Student: The target is a tail protein from a viral metagenome: MAALDLVAEYVPFLRQLKDSGVKRVEFSGAGATLTEIAAAGASGTRIIITGGRMSANGADVVDIVSGASTVKDTLYFAGADTVSLPAGLEMTLDEAMSFDKTGAAVVIRGWVDYVTITDGQPLGIIGLAGRM

The starting antibody Fv, numbered sequentially along each of its heavy (HC) and light (LC) chains, is: VH: EVQLQQSGPELVQPGASVKISCKTSGYTFTNYYTHWVKQSHGKSLEWIGGIYPEDDITSYKQSFKDKATLTVDKSSSTAYMELNSLTSEDSAVYYCATNYLGYWGQGTLVTVSA VL: DILLTQSPAILSVSPGERVSFSCRASQSIRYGLHWFQQRINGSPRLLIEYTSTLLSGIPSRFSGSGSGTDFTLTINSVESEDIADYYCQQTRGFPFTFGSGTKLEIK

The predicted pose of the binder on its target:
Amino acid sequence: MAALDLVAEYVPFLRQLKDSGVKRVEFSGAGATLTEIAAAGASGTRIIITGGRMSANGADVVDIVSGASTVKDTLYFAGADTVSLPAGLEMTLDEAMSFDKTGAAVVIRGWVDYVTITDGQPLGIIGLAGRM
Amino acid sequence: EVQLQQSGPELVQPGASVKISCKTSGYTFTNYYTHWVKQSHGKSLEWIGGIYPEDDITSYKQSFKDKATLTVDKSSSTAYMELNSLTSEDSAVYYCATNYLGYWGQGTLVTVSA
Amino acid sequence: DILLTQSPAILSVSPGERVSFSCRASQSIRYGLHWFQQRINGSPRLLIEYTSTLLSGIPSRFSGSGSGTDFTLTINSVESEDIADYYCQQTRGFPFTFGSGTKLEIK
Repeated sequence: MAALDLVAEYVPFLRQLKDSGVKRVEFSGAGATLTEIAAAGASGTRIIITGGRMSANGADVVDIVSGASTVKDTLYFAGADTVSLPAGLEMTLDEAMSFDKTGAAVVIRGWVDYVTITDGQPLGIIGLAGRM
Repeated sequence: EVQLQQSGPELVQPGASVKISCKTSGYTFTNYYTHWVKQSHGKSLEWIGGIYPEDDITSYKQSFKDKATLTVDKSSSTAYMELNSLTSEDSAVYYCATNYLGYWGQGTLVTVSA
Repeated sequence: DILLTQSPAILSVSPGERVSFSCRASQSIRYGLHWFQQRINGSPRLLIEYTSTLLSGIPSRFSGSGSGTDFTLTINSVESEDIADYYCQQTRGFPFTFGSGTKLEIK
């Protein structure tokens, strides 16, 4: 599948170009369970995770959420740990990216690298076209 | 090994205050909430509040906001709960516990005598 | 506040029987339901976190299940050492709340 091959090579290449178009946001959630990571971009665009890390200070189940309630991925922490965020994960068109932790007393911290893309743009071109 | 060692039993008069300590070891104290829980004789458990030492964040059940004060001493990895204006209804065993209540202290019996 | 309703208040069973403890939340708590055991004169002991995750050192006869608002703790084959009070607890939202407990007795 050509799309899978592009994604596999695109993610490492995109990280090489992150200063040329990739945005980085640090996030923290100590009390609130649903926490916005990044606001939606311009109309007609979607957020794509290109990298990042999330730490939890204890066991928890954390959803990556698009908009108000659309779960895009679930991260399971068996205890205090740090995990990589899912590179290539796409939010829904015109929606913000958030996380929703289950435990109110679990502290979540981290950072995410992401791009915004116009819907229908080939994933393999996003970093190159947007910056170069 | 995680341990939470609480201070000993208290016998106090109505109207007094008491300060219970919870000395912790075996984990990084500042990275986790310490919670306090009340258990009256023969009754269920009641969450009083919790404190997150790294950011000095506290949370209390509304009924305990004017009764309990949670503090920490980061240098000694010790959490404290002060109960003020004690009445007979405050007689209970009080527990400290770590994040998600996974590790608990041995309990501190507080008896408020008439 | 999120209320947790445990039932029944007392379970009386014979050794080797399967027993189930019920906990119902007043609103969805996602995965944030935990089960504790408290033996006479003991501190509460966490058995299961996040609905179904068995803590290290807890016997495999214990299991947890449920979704949304309805949760169950099960002991497959009750042993005499299981005589205790069992509490559910939620950590989805502050204030944290506990159920009223279910006492397990062995006949």

Tutor: Every structure and outcome here is predicted, and none is measured.

Student: Suppose we change LC Tyr31 to Arg and LC Phe94 to Tyr. The tyrosine rests on target Val61, the phenylalanine on Ala104 and Ala105. Which way does binding move?

Tutor: Downward, by prediction. No reliable pose emerges, so neither substitution can be singled out.

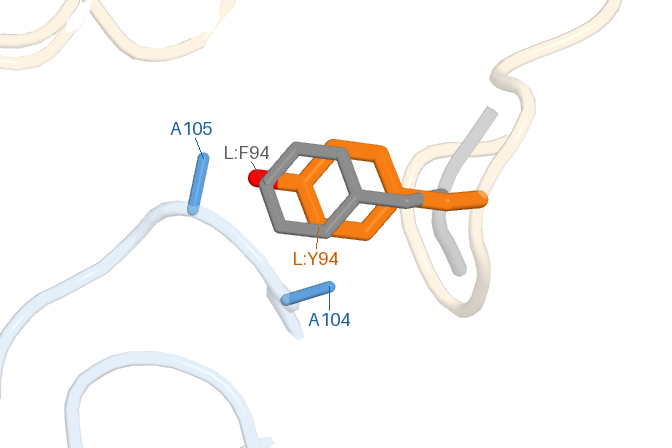
LC Phe94 to Tyr near target Ala104 and Ala105, with the old side chain gray, the new orange and the target blue. Each close-up shows one of several predicted models, with close polar atoms joined by dashes; only those that persist from model to model count as bonds in the text.

Student: Next come HC Tyr52 to Phe, HC Tyr100 to Leu and LC Tyr50 to Lys. Tyr52 touches target Val107, Tyr100 has no stable partner, and Tyr50 hydrogen-bonds to target Ala59 and Asp60. True or false: binding stays about equal?

Tutor: False; predicted binding is far worse. The pose is uncertain, but losing Tyr50's contacts may contribute.

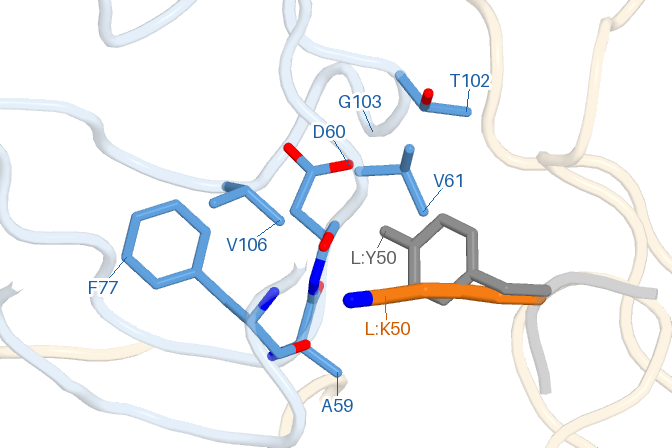
LC Tyr50 to Lys, overlaid on the lead's pose near target Ala59, Asp60 and Thr102.

Student: Do HC Tyr52 to Lys and HC Tyr100 to Trp weaken or strengthen the association?

Tutor: They weaken it greatly in the model, leaving no dependable pose. Lysine may be a poor neighbor for the target's hydrophobic Val107, or tryptophan too bulky.

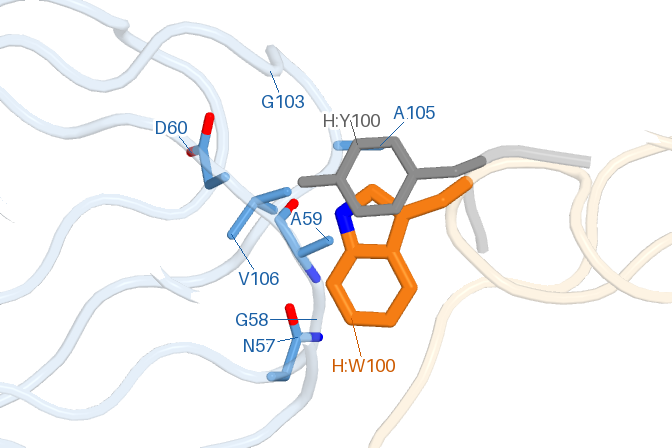
HC Tyr100 to Trp, overlaid near target Asn57, Ala59 and Val106.

Student: LC Phe94 and Phe96 both touch target Ala105. What is predicted for Phe94 to Pro with Phe96 to Leu?

Tutor: Much weaker binding. The new contacts are unclear, but smaller side chains may cover that alanine less well.

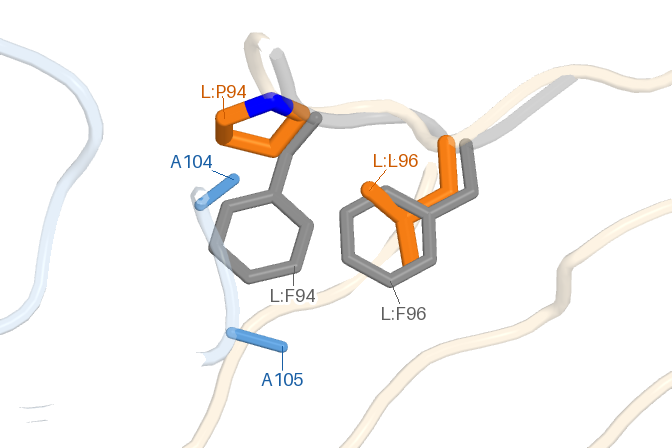
LC Phe94 to Pro and Phe96 to Leu beside target Ala104 and Ala105.

Student: HC Ile57 grazes target Ala30, and LC Gly32 grazes target Thr102. Is the binder worse after HC Ile57 to Asn, HC Tyr100 to Asp and LC Gly32 to Leu?

Tutor: Yes, far worse by prediction, with no settled pose. Leucine might crowd the glycine's site, though nothing isolates that.

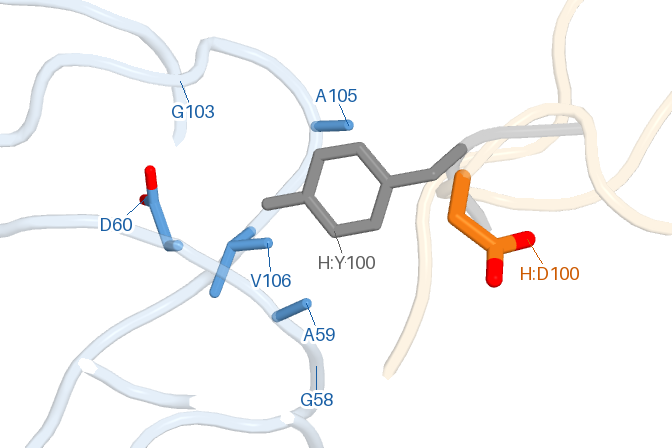
HC Tyr100 to Asp near target Ala59, Asp60 and Val106.

Student: Do HC Tyr32 to Leu and LC Phe96 to Gly make it stickier? Those rings lie against target Asn57 and Ala105, respectively.

Tutor: No, much less sticky in the model. The geometry is unresolved, but glycine could leave a cavity.

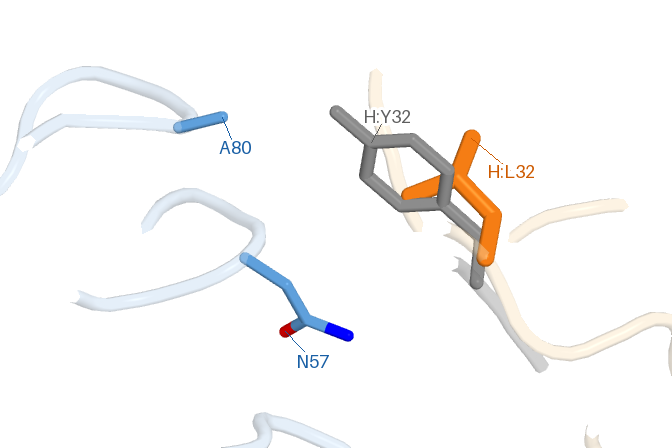
HC Tyr32 to Leu, overlaid near target Asn57 and Ala80.

Student: HC Asp55 forms a salt bridge with target Arg109. If the current lead acquires HC Asp55 to Trp and HC Tyr32 to Asn, where does binding go?

Tutor: Probably nowhere; the prediction is flat. Trp55 covers target Ser28, Ala30, Val107 and Arg109, HC Glu54 takes over the salt bridge, and HC Asn99 settles against target Ala105. Asn32 only brushes target Asn57, so gains and losses may cancel.

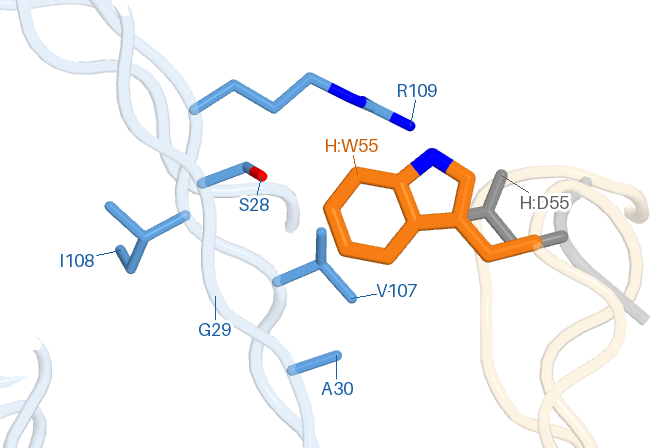
HC Asp55 to Trp near target Ser28, Ala30, Val107 and Arg109.

Student: Now pair HC Asp55 to Trp with HC Asn99 to Met, where the asparagine grazes target Ala105. True or false: this mutant matches the current lead?

Tutor: False; it is predicted to bind worse. Trp55 and HC Glu54 behave as before, and HC Tyr100 gains hydrogen bonds to target Asn57. However, Met99 finds no lasting partner and HC Tyr32 loses its packing against Asn57, which may explain the decline.

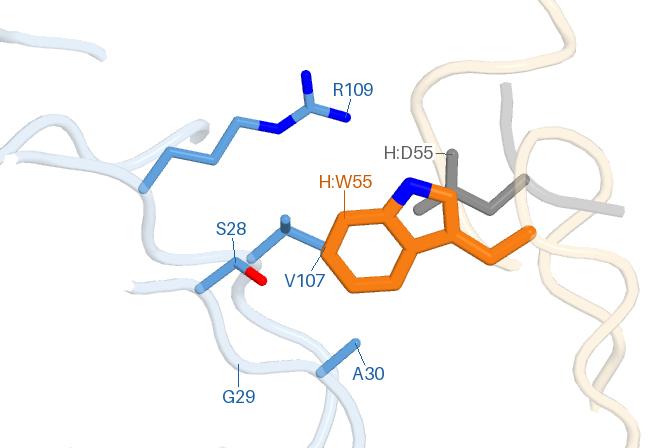
HC Asp55 to Trp beside target Ala30, Val107 and Arg109.

Student: HC Asn31's backbone hydrogen-bonds to target Asn57, while LC Arg30 forms salt bridges with target Asp63 and Asp100. Do HC Asn31 to Thr and LC Arg30 to Thr weaken or strengthen binding?

Tutor: They weaken predicted binding sharply. No trustworthy pose results, but short, neutral threonine cannot replace those salt bridges.

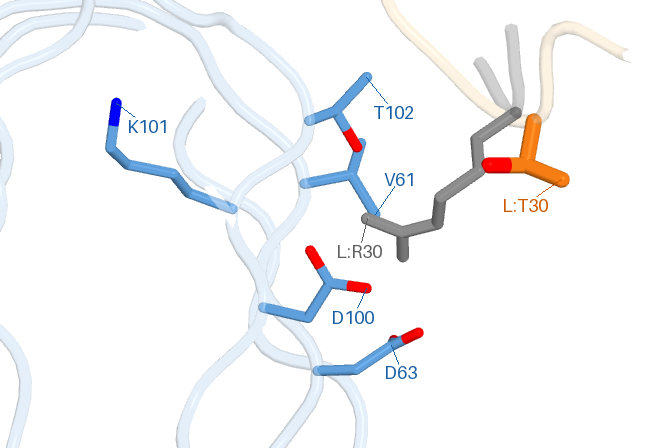
LC Arg30 to Thr, overlaid near target Asp63, Asp100 and Thr102.

Student: What is predicted for HC Tyr32 to Gly, Tyr33 to Asn and Tyr52 to Thr? These rings meet target Asn57, Ala105 and Val107, respectively.

Tutor: Far weaker binding, without a clear pose. Removing so much aromatic surface probably costs packing.

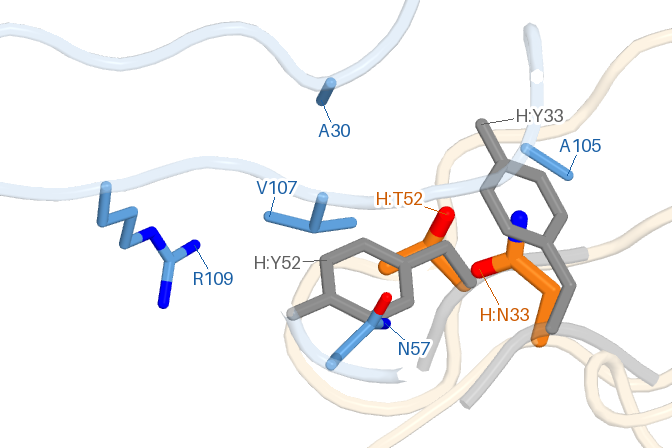
HC Tyr33 to Asn and Tyr52 to Thr, overlaid near target Ala105 and Val107.

Student: Is the binder worse after LC Arg30 to Met, Gly93 to Asn and Phe96 to Asp? Gly93 just reaches target Ala104.

Tutor: Yes, far worse in the model, and its placement is uncertain. Losing arginine's charge and putting an acid beside target Ala105 are both plausible causes.

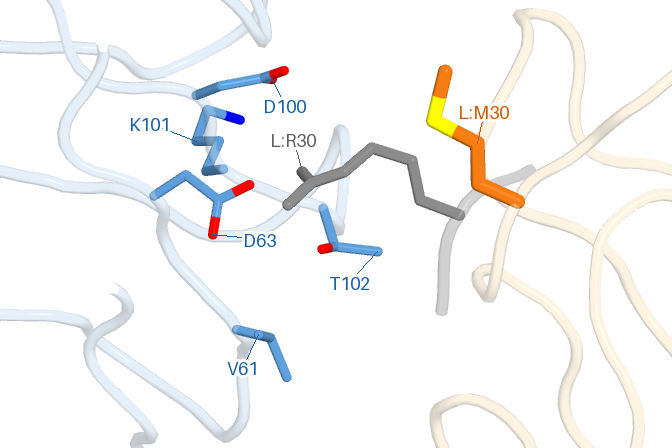
LC Arg30 to Met, overlaid near target Asp63 and Asp100.

Student: Do HC Tyr32 to Thr and LC Ile29 to Thr make it stickier? Ile29 only skims target Thr102.

Tutor: No, it is predicted to be much less sticky. With no reliable pose, contacts cannot explain this; Ile29 might support the loop carrying LC Arg30.

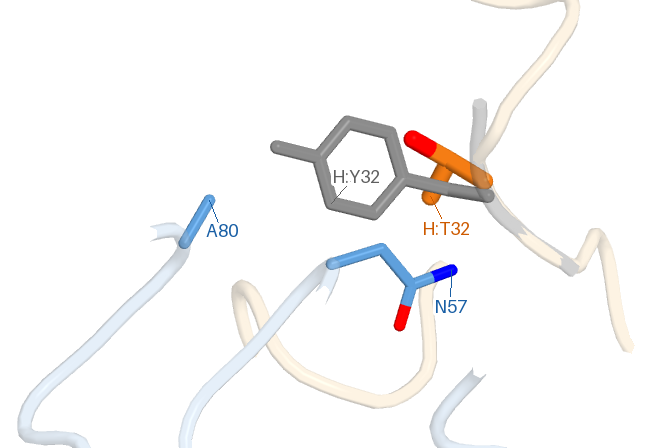
HC Tyr32 to Thr, overlaid near target Asn57 and Ala80.

Student: Imagine HC Tyr32 to His and Tyr33 to Ser, at the contacts with target Asn57 and Ala105. Which way does binding move?

Tutor: Steeply downward, by prediction. The new contacts are unknown, but serine may be too small to cover Ala105.

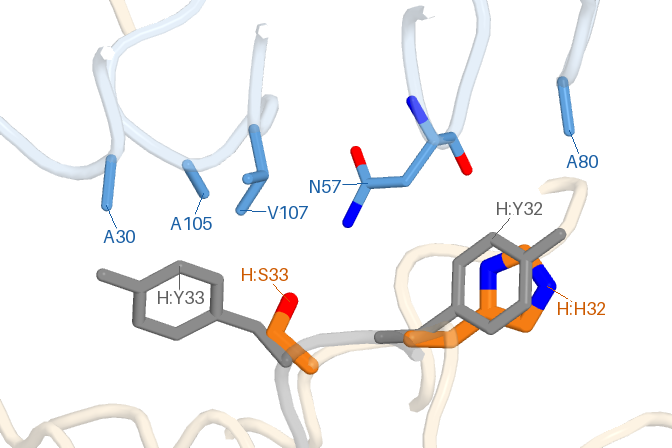
HC Tyr32 to His and Tyr33 to Ser, overlaid near target Asn57 and Ala105.

Student: Take HC Asn99 to Gln and HC Tyr100 to Asp, where the old residues hardly engage the target. True or false: binding stays about equal?

Tutor: False; predicted binding improves, and this mutant becomes the current lead. Gln99 hydrogen-bonds to target Asn57 and rests against Ala105, while Asp100 makes no persistent contact. Glutamine may supply reach that asparagine lacks and an amide that methionine lacks, though the two substitutions' effects cannot be separated.

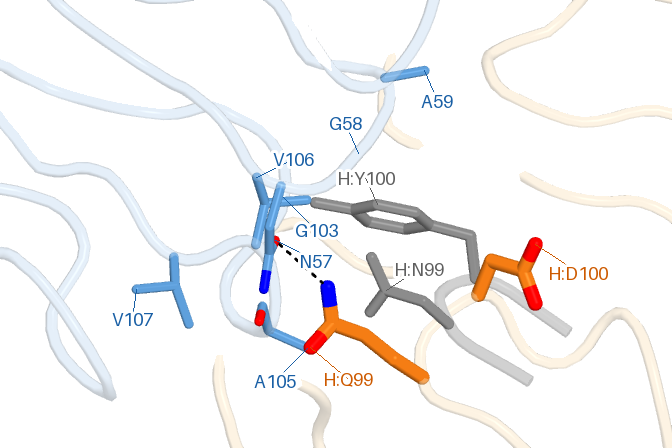
HC Asn99 to Gln and Tyr100 to Asp near target Asn57 and Ala105.

Student: On that lead, do HC Tyr32 to Gln and LC Thr91 to Ser weaken or strengthen the association? Tyr32 leans on target Asn57, and Thr91 shares a backbone hydrogen bond with target Ala104.

Tutor: They strengthen it in the model, and both are kept. Gln32 hydrogen-bonds to Asn57's backbone, and Ser91 preserves the Ala104 bond. The new polar contact may help, but serine could contribute too.

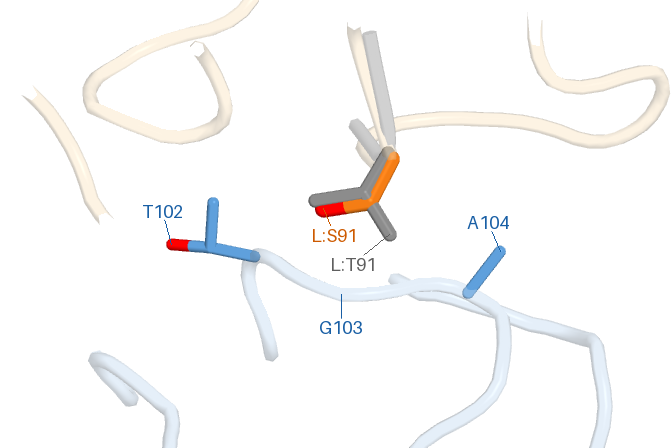
LC Thr91 to Ser beside target Thr102, Gly103 and Ala104.

Student: What is predicted for HC Asn31 to Thr, LC Tyr31 to Gln and LC Tyr50 to Leu? Asn31 bonds to target Asn57, Tyr31 now grazes target Thr102, and Tyr50 contacts target Ala59, Asp60, Val61 and Thr102.

Tutor: Stronger predicted binding, so all three are kept. Thr31 retains the backbone bond, Gln31 meets Val61, and Leu50 sits against Ala59 and Asp60 without tyrosine's hydrogen bonds. LC Arg30 regains a salt bridge with target Asp100, while LC Arg92 loses its packing against Thr102. The gain may reflect a better fit around Arg30, with no single substitution clearly responsible.

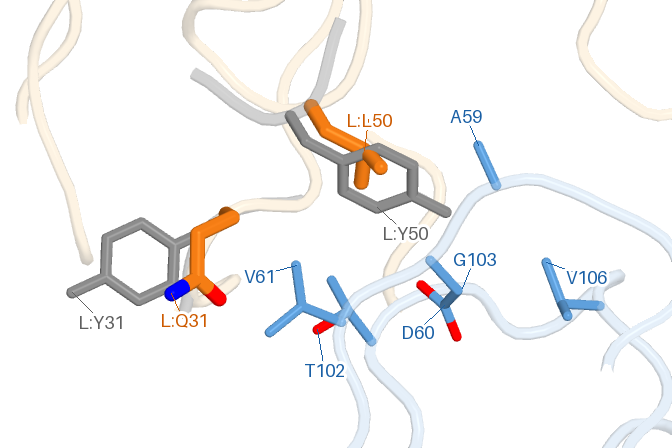
LC Tyr50 to Leu and Tyr31 to Gln near target Ala59, Asp60 and Val61.

Student: Which design is best overall?

Tutor: That one, predicted to bind far better than the start. It carries HC Thr31, Gln32, Gln99 and Asp100 with LC Gln31, Leu50 and Ser91: VH: EVQLQQSGPELVQPGASVKISCKTSGYTFTTQYTHWVKQSHGKSLEWIGGIYPEDDITSYKQSFKDKATLTVDKSSSTAYMELNSLTSEDSAVYYCATQDLGYWGQGTLVTVSA VL: DILLTQSPAILSVSPGERVSFSCRASQSIRQGLHWFQQRINGSPRLLIELTSTLLSGIPSRFSGSGSGTDFTLTINSVESEDIADYYCQQSRGFPFTFGSGTKLEIK

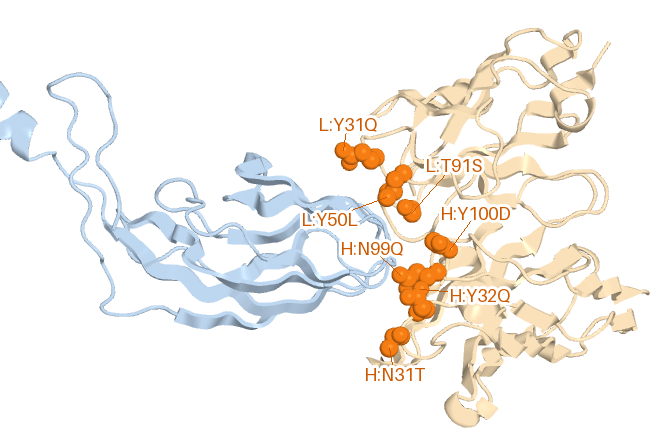
The final complex, with the target pale blue, the binder pale orange and substituted side chains as orange spheres.

Student: What does this target want from a binder?

Tutor: The predictions favor arginines at LC 30 and 92 facing the target's Asp63 and Asp100 patch, and an acid, such as HC Asp55, opposite target Arg109. They favor aromatic rings at HC 33, HC 52 and LC 94 over target Ala104, Ala105 and Val107, and glutamines at HC 32 and 99 hydrogen-bonding to target Asn57. HC 31 and LC 91 bond through their backbones and tolerate modest changes, while leucine suffices at LC 50.

They disfavor removing LC Arg30's charge, shrinking HC Tyr33, or replacing HC Tyr52 or LC Phe96, although each warning comes from mutants with several substitutions.